Single swaps in a nanobody against a PRD domain-containing protein

The target was a PRD domain-containing protein from a Streptococcus species, possibly a single domain of it.

Target sequence: MSRFHSPTIVNGETESSEVEETVKMTKIIQDITSIVRLYFSKEFDTESVYYYRFITHLKFFAQRIVSNTPFEGNEDDSLLDIIIKKYNKAYQCTEKIAEMIQKSYNFTLSDEEKMYLIIHVPRIMNASTK

Starting nanobody, numbered sequentially along the chain: QVKLEESGGGLVQAGGSLRLSCAASGRTDDIAIVGWFRQTPGKERELVAAIFLLLGGTHYADSVKGRFTISRDNAKSTVYLQMNSLKPEDTAVYYCAARTYSSIGYYWGPGTQVTVSS

Structure prediction before any mutation:
Amino acid sequence: MSRFHSPTIVNGETESSEVEETVKMTKIIQDITSIVRLYFSKEFDTESVYYYRFITHLKFFAQRIVSNTPFEGNEDDSLLDIIIKKYNKAYQCTEKIAEMIQKSYNFTLSDEEKMYLIIHVPRIMNASTK
Amino acid sequence: QVKLEESGGGLVQAGGSLRLSCAASGRTDDIAIVGWFRQTPGKERELVAAIFLLLGGTHYADSVKGRFTISRDNAKSTVYLQMNSLKPEDTAVYYCAARTYSSIGYYWGPGTQVTVSS
Repeated sequence: MSRFHSPTIVNGETESSEVEETVKMTKIIQDITSIVRLYFSKEFDTESVYYYRFITHLKFFAQRIVSNTPFEGNEDDSLLDIIIKKYNKAYQCTEKIAEMIQKSYNFTLSDEEKMYLIIHVPRIMNASTK
Repeated sequence: QVKLEESGGGLVQAGGSLRLSCAASGRTDDIAIVGWFRQTPGKERELVAAIFLLLGGTHYADSVKGRFTISRDNAKSTVYLQMNSLKPEDTAVYYCAARTYSSIGYYWGPGTQVTVSS
């Protein structure tokens, strides 16, 4: 290993909550996507527009978790029960995600956030055959 | 980014039929589920029927099973509610709603009045 002069490192007082927030958000997204991959025993098609849209939503979701800012939409979802029945495998996967988020981040997923995951996961995995 | 508009409501005698239409515009390829809801004054909005566009299938409230049929026209981005054997208790404002892949919650139409006279 060659010897180094001490380089000038510019990481000083400009440490920001933005950097820490980004690191936390990245980990949340990785944890969620890992659960989906493991539950379905499949990899994502990272060239799919559906994958891009899913990851984009997860970024907003992760931001709400990091900021402890729950979803504010409080409408009852009278379709939730029939969606759970129709998309049962995605529902089971979503419950695993919700359990992890509660345990690791002390954050309770709303029914609206669960609904989003339940309808999105089948579309993403449909390209890979269920 | 989805806009819904209902049509086909009106006044009809008990035992009659109406067909409601829900025309969608905007990002209609983003719609995952379409539902018909109804509301009478002083009551909560209730689900009447739903159609699942990805995996297929339909759902009906018990009060309308065998009388109402939800369907879609794949070419026109339109969902229909065929209402047969109408009863006075079917009188309500009928709304269509779409749940998309991209947003949380529903896009709602403005509603159409259905009045069933005895």

Nothing was measured: all structures were predicted, and every effect reflects a computed assessment of the interface.

The first candidate carried A32I in CDR1 and was predicted to bind far more weakly than the starting design, which remained the reference. Binder A32 had only grazed target I119, and with isoleucine there the nanobody could not be placed with confidence. A larger, branched side chain may have been hard to accommodate, although there were no reliable contacts to confirm this.

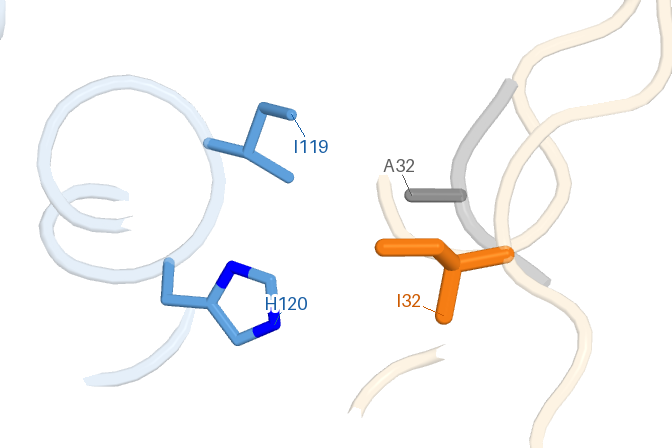
A32I beside target I119 and H120, with the old side chain in gray, the new one in orange and target residues in blue. These views use one predicted model apiece and draw its polar contacts as dashes; the description keeps to bonds found in a majority of the models.

The swap G56L, in CDR2, lowered predicted affinity. Binder G56 had made marginal contact with target K86, and the leucine variant gave no trustworthy model of the complex. Glycine permits backbone conformations that other residues disfavor, so the loop may have depended on that freedom.

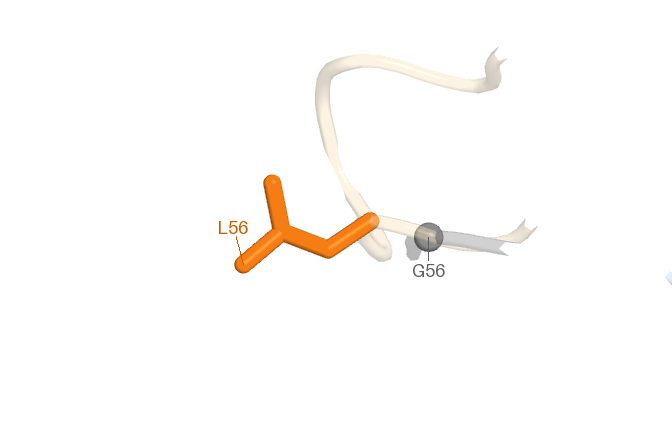
G56L in the binder, with no target residue near enough to be drawn.

With Y101F in CDR3, the nanobody was less likely to bind, by the model. Binder Y101 had rested against the helical target residues I119, H120 and R123 and made a backbone hydrogen bond to H120. Phenylalanine kept the packing with H120 and R123 but lost the I119 contact and the hydrogen bond, while binder L55 gained contact with target P122. Because the lost bond came from the backbone, removing the hydroxyl probably acted indirectly, by changing how the loop sat.

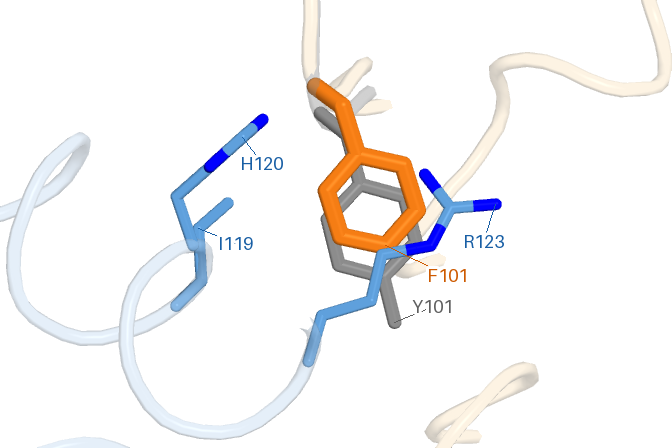
Y101F with target I119, H120 and R123.

S103K, also in CDR3, was predicted to boost binding. Serine and lysine alike only brushed target Y116. Elsewhere, binder Y106 gained packing against target D76, but target D77 lost its salt bridge to binder R99 and its hydrogen bond to binder Y106, and binder F52 lost contact with target I83. These contacts did not explain the improvement. The candidate became the reference, and K103 was carried forward.

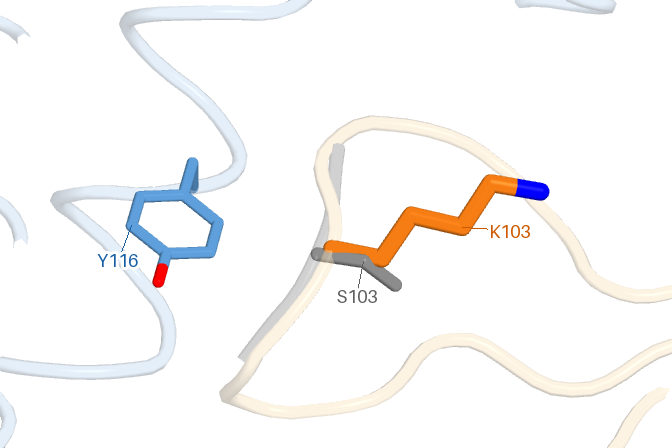
S103K next to target Y116.

The next candidate introduced A32V in CDR1, and its predicted affinity was lower than that of the reference. Valine packed against target I119, which alanine had scarcely reached. Binder I33 also met I119, binder I104 met target E113, and binder D30 formed a salt bridge with target R53. However, binder L54 left target P122, and binder Y101 lost its backbone hydrogen bond to target H120. Taken with A32I, this suggested that extra bulk here disturbed the fit of the neighboring loops.

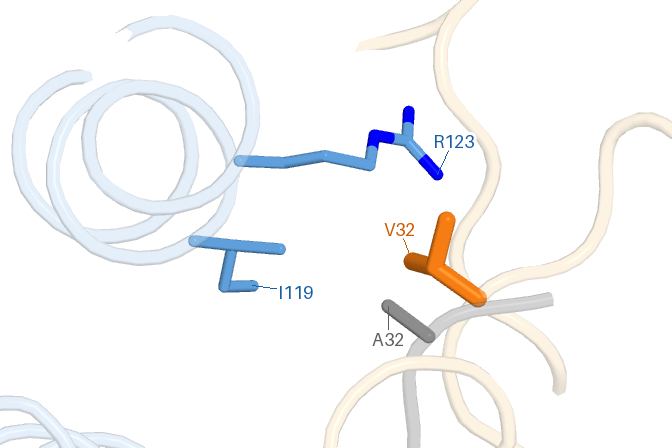
A32V with target I119 and R123.

Y106W in CDR3 was predicted to diminish binding. In the reference, binder Y106 lay against target E75, D76 and L79, where an acidic loop runs into a helix. Tryptophan retained only the L79 contact, suggesting that the larger ring fitted this stretch less well.

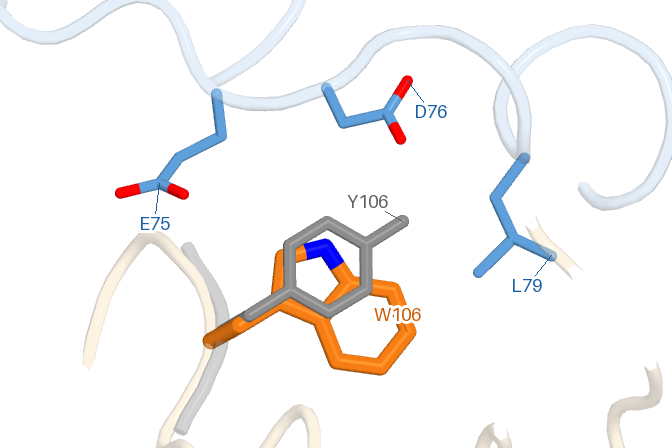
Y106W with target E75, D76 and L79.

A candidate bearing F52W in CDR2 was much less likely to bind, by the model. Binder F52 had been seated among target I82, K86 and Y87, at the end of a helix, and no dependable binding arrangement was found with tryptophan. That patch offers aliphatic and aromatic surfaces suited to a phenyl ring, and it may have lacked room for an indole.

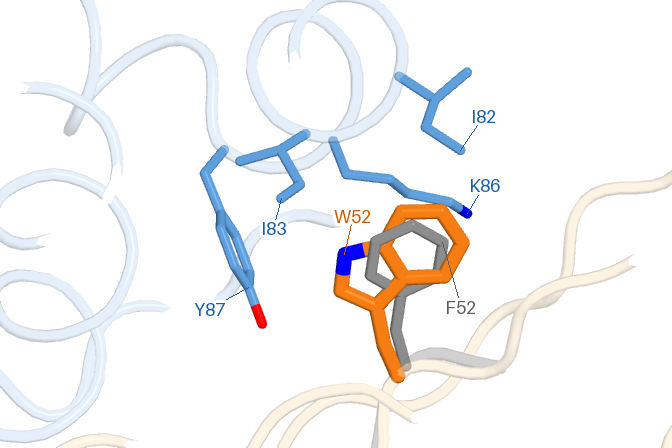
F52W with target I82, I83, K86 and Y87.

The CDR3 swap S102I gave a higher predicted affinity. Isoleucine, like serine before it, made only glancing contact with target Y116. The gains appeared in CDR1: binder D29 made a backbone hydrogen bond to target Y50, binder D30 paired with target R53, and binder I33 packed against target I119. The benefit was therefore probably indirect, perhaps through a change in how the loops sat. I102 joined K103 in the new reference.

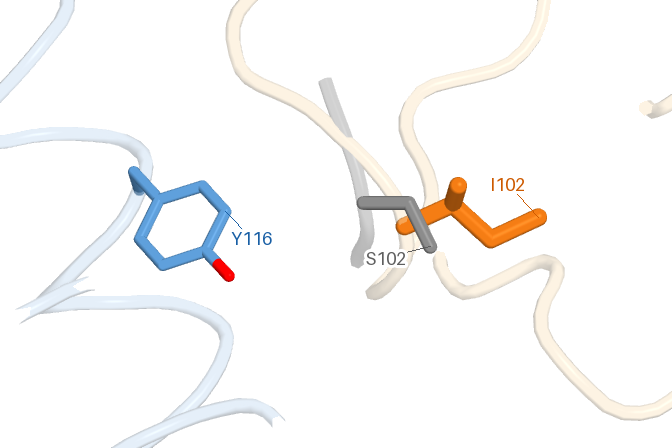
S102I next to target Y116.

I104S, further along CDR3, was predicted to diminish binding greatly. Binder I104 had nestled among target H57, F71, E112 and Y116, whereas serine touched only E112. Binder D29 and Y101 also lost their contacts with target Y50, and binder I33 left target I119, although binder F37 gained target S78. A small polar side chain presumably could not replace the nonpolar surface that isoleucine presented to this largely aromatic site.

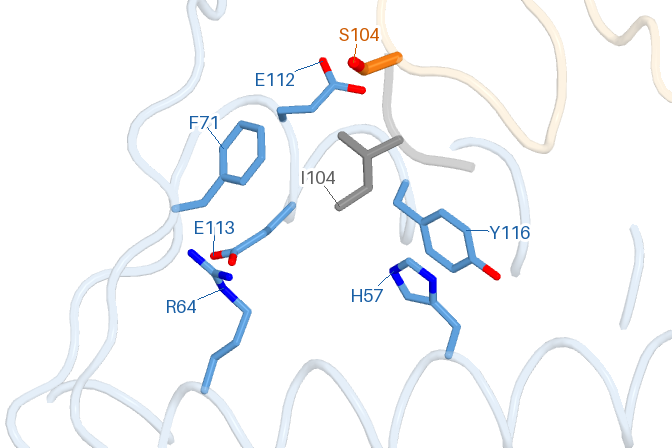
I104S among target H57, F71, E112, Y116 and their neighbors.

The candidate with D30T in CDR1 was predicted to bind much more weakly. Binder D30 had formed a salt bridge with R53 on a target helix, and neutral threonine hardly reached that arginine. The adjacent backbone hydrogen bond from binder D29 to target Y50 disappeared as well. The charge pair may thus have helped to hold this part of CDR1 against the target.

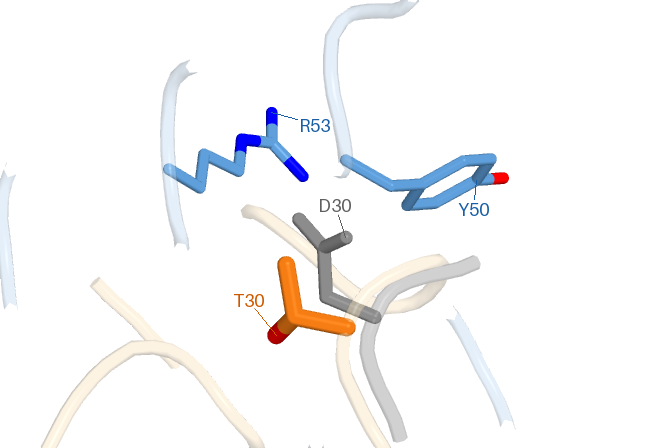
D30T with target Y50 and R53.

With L55D in CDR2, the nanobody was predicted to bind more tightly. Binder L55 had leaned on target K86 and Y87, and aspartate exchanged that packing for a salt bridge with K86. Binder I33, F37 and L47 gained contacts with target L79, S78 and I82, respectively, and binder R27 no longer sat close to the like-charged target R53. The bond from binder D29 to target Y50 and the contact of binder I33 with target I119 were lost. Pairing with the lysine's charge seemed to be worth more than packing against it, though the wider rearrangement may have contributed. The reference now carried D55, I102 and K103.

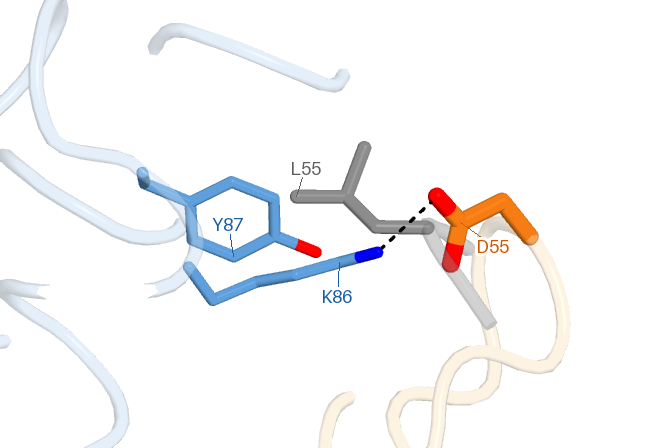
L55D with target K86 and Y87.

A32V was then tried on this reference, where it lowered predicted affinity. Valine again made fuller contact with target I119, and binder L54 again lost target P122. Binder L47 traded target I82 for S78, binder F37 left target L79, and binder Y101 gained target Y50, while binder R27 returned to the vicinity of target R53. The repeated result supported the inference that closer packing at position 32 came at a cost elsewhere.

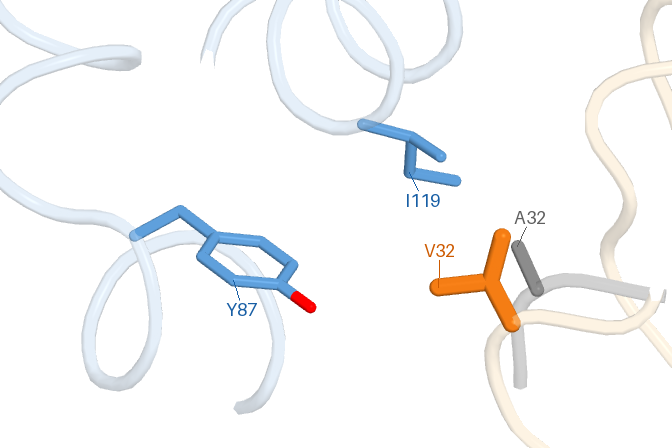
A32V with target Y87 and I119.

Reversing a CDR1 charge with D30K left the nanobody less likely to bind, by the model. Lysine packed against target R53, but the salt bridge gave way to two neighboring positive charges. Among other shifts, binder I33 and F37 lost target L79, while binder I33 and R99 gained target I119. Both replacements of D30 pointed to the value of the salt bridge. The penalty was smaller than for threonine, but the two swaps were made on different references.

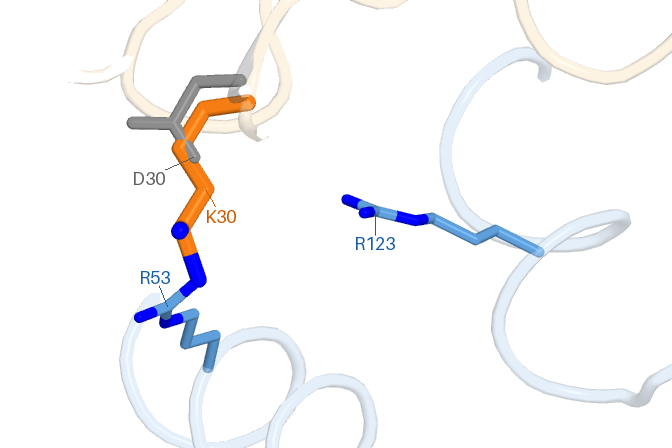
D30K with target R53 and R123.

Y106G in CDR3 left predicted affinity about the same, and the reference was retained. Binder Y106 had packed against target D76, S78 and L79 and hydrogen-bonded to their backbone, whereas glycine only skimmed D76. Binder I33 and L47 also lost target L79. In exchange, binder R99 bonded to the backbone of target D76, and binder W108 both packed against and hydrogen-bonded to that aspartate. These neighbors apparently compensated once the ring was gone, which they had not done with tryptophan at position 106.

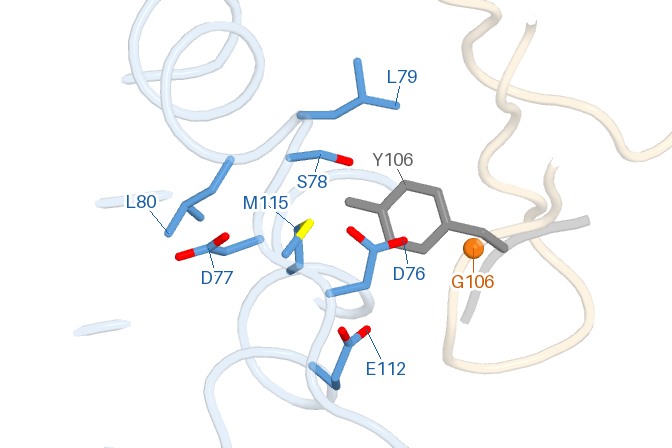
Y106G with target D76 through L80, E112 and M115.

For Y101W in CDR3, predicted affinity was far lower. Tryptophan preserved the packing against target I119, H120 and R123 and the backbone hydrogen bond to H120, but lost the one that tyrosine made to target Y116 in this reference. Binder Y106 also lost its bond to the backbone of target D76 and its packing against target S78. The larger ring may have displaced CDR3, although the contact changes were modest for so large an effect.

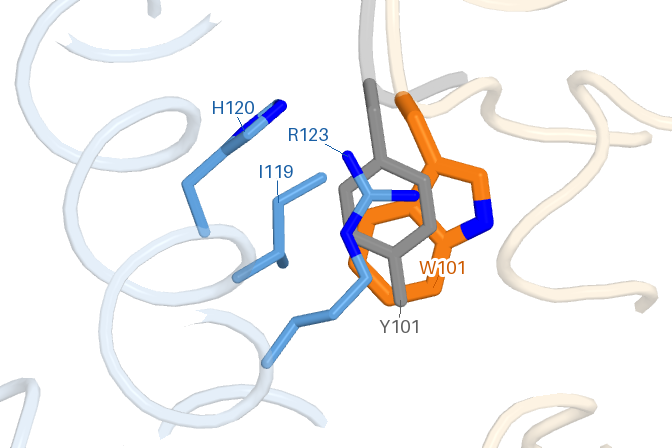
Y101W with target I119, H120 and R123.

The CDR3 swap I104V made no appreciable difference to predicted binding and was not carried forward. Valine kept the contacts of isoleucine with target F71 and E112 and gave up the one with target Y116. Set beside I104S, this suggested that the site favored a nonpolar side chain able to reach F71, but tolerated the loss of a methylene group.

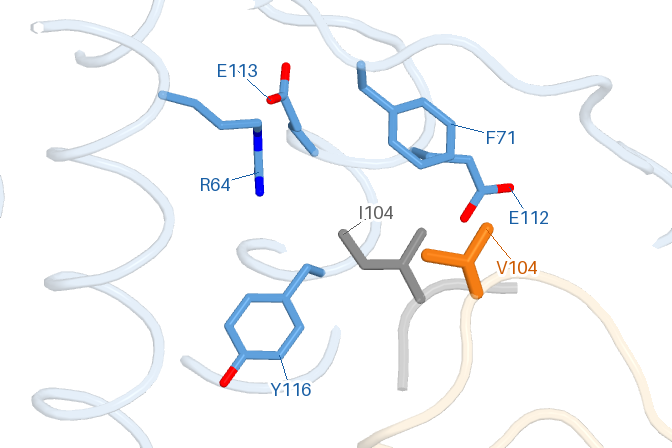
I104V among target F71, E112, Y116 and their neighbors.

The best design overall combined L55D, S102I and S103K. It was predicted to bind far more tightly than the starting nanobody, and its interface was modelled with confidence.

Final sequence: QVKLEESGGGLVQAGGSLRLSCAASGRTDDIAIVGWFRQTPGKERELVAAIFLLDGGTHYADSVKGRFTISRDNAKSTVYLQMNSLKPEDTAVYYCAARTYIKIGYYWGPGTQVTVSS

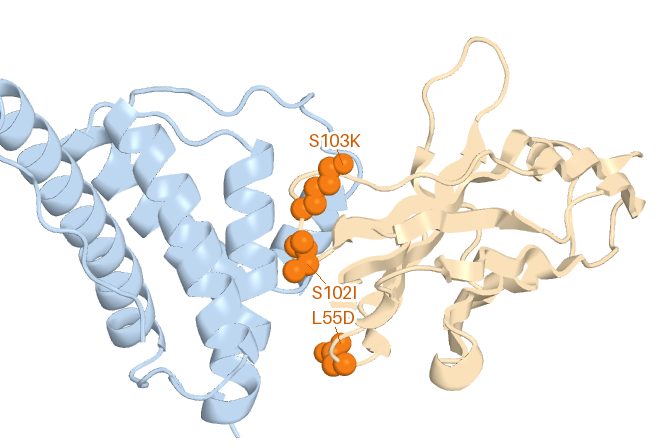
The whole final complex, with the target in pale blue, the binder in pale orange and the side chains from L55D, S102I and S103K as orange spheres.

Overall, the predictions favored a binder that combined closely fitted nonpolar packing with acidic partners for the target's basic residues. Aspartate was preferred at binder position 30, opposite target R53, and at 55, opposite target K86. Tyrosine suited binder position 101 against target I119, H120 and R123, phenylalanine suited 52 against target I82, I83, K86 and Y87, and isoleucine or valine suited 104 beside target F71. Binder I33, F37, L47 and H59 covered the target stretch from S78 to I83, binder L54 met target P122 and R123, and binder R99 paired with target E112, but none of these was varied. Binder I102 and K103 were favored despite little direct contact, whereas the well-connected Y106 could give way to glycine.

The predictions disfavored added bulk at binder positions 32 and 56, tryptophan at 52, 101 or 106, phenylalanine at 101, serine at 104 and loss of the negative charge at 30.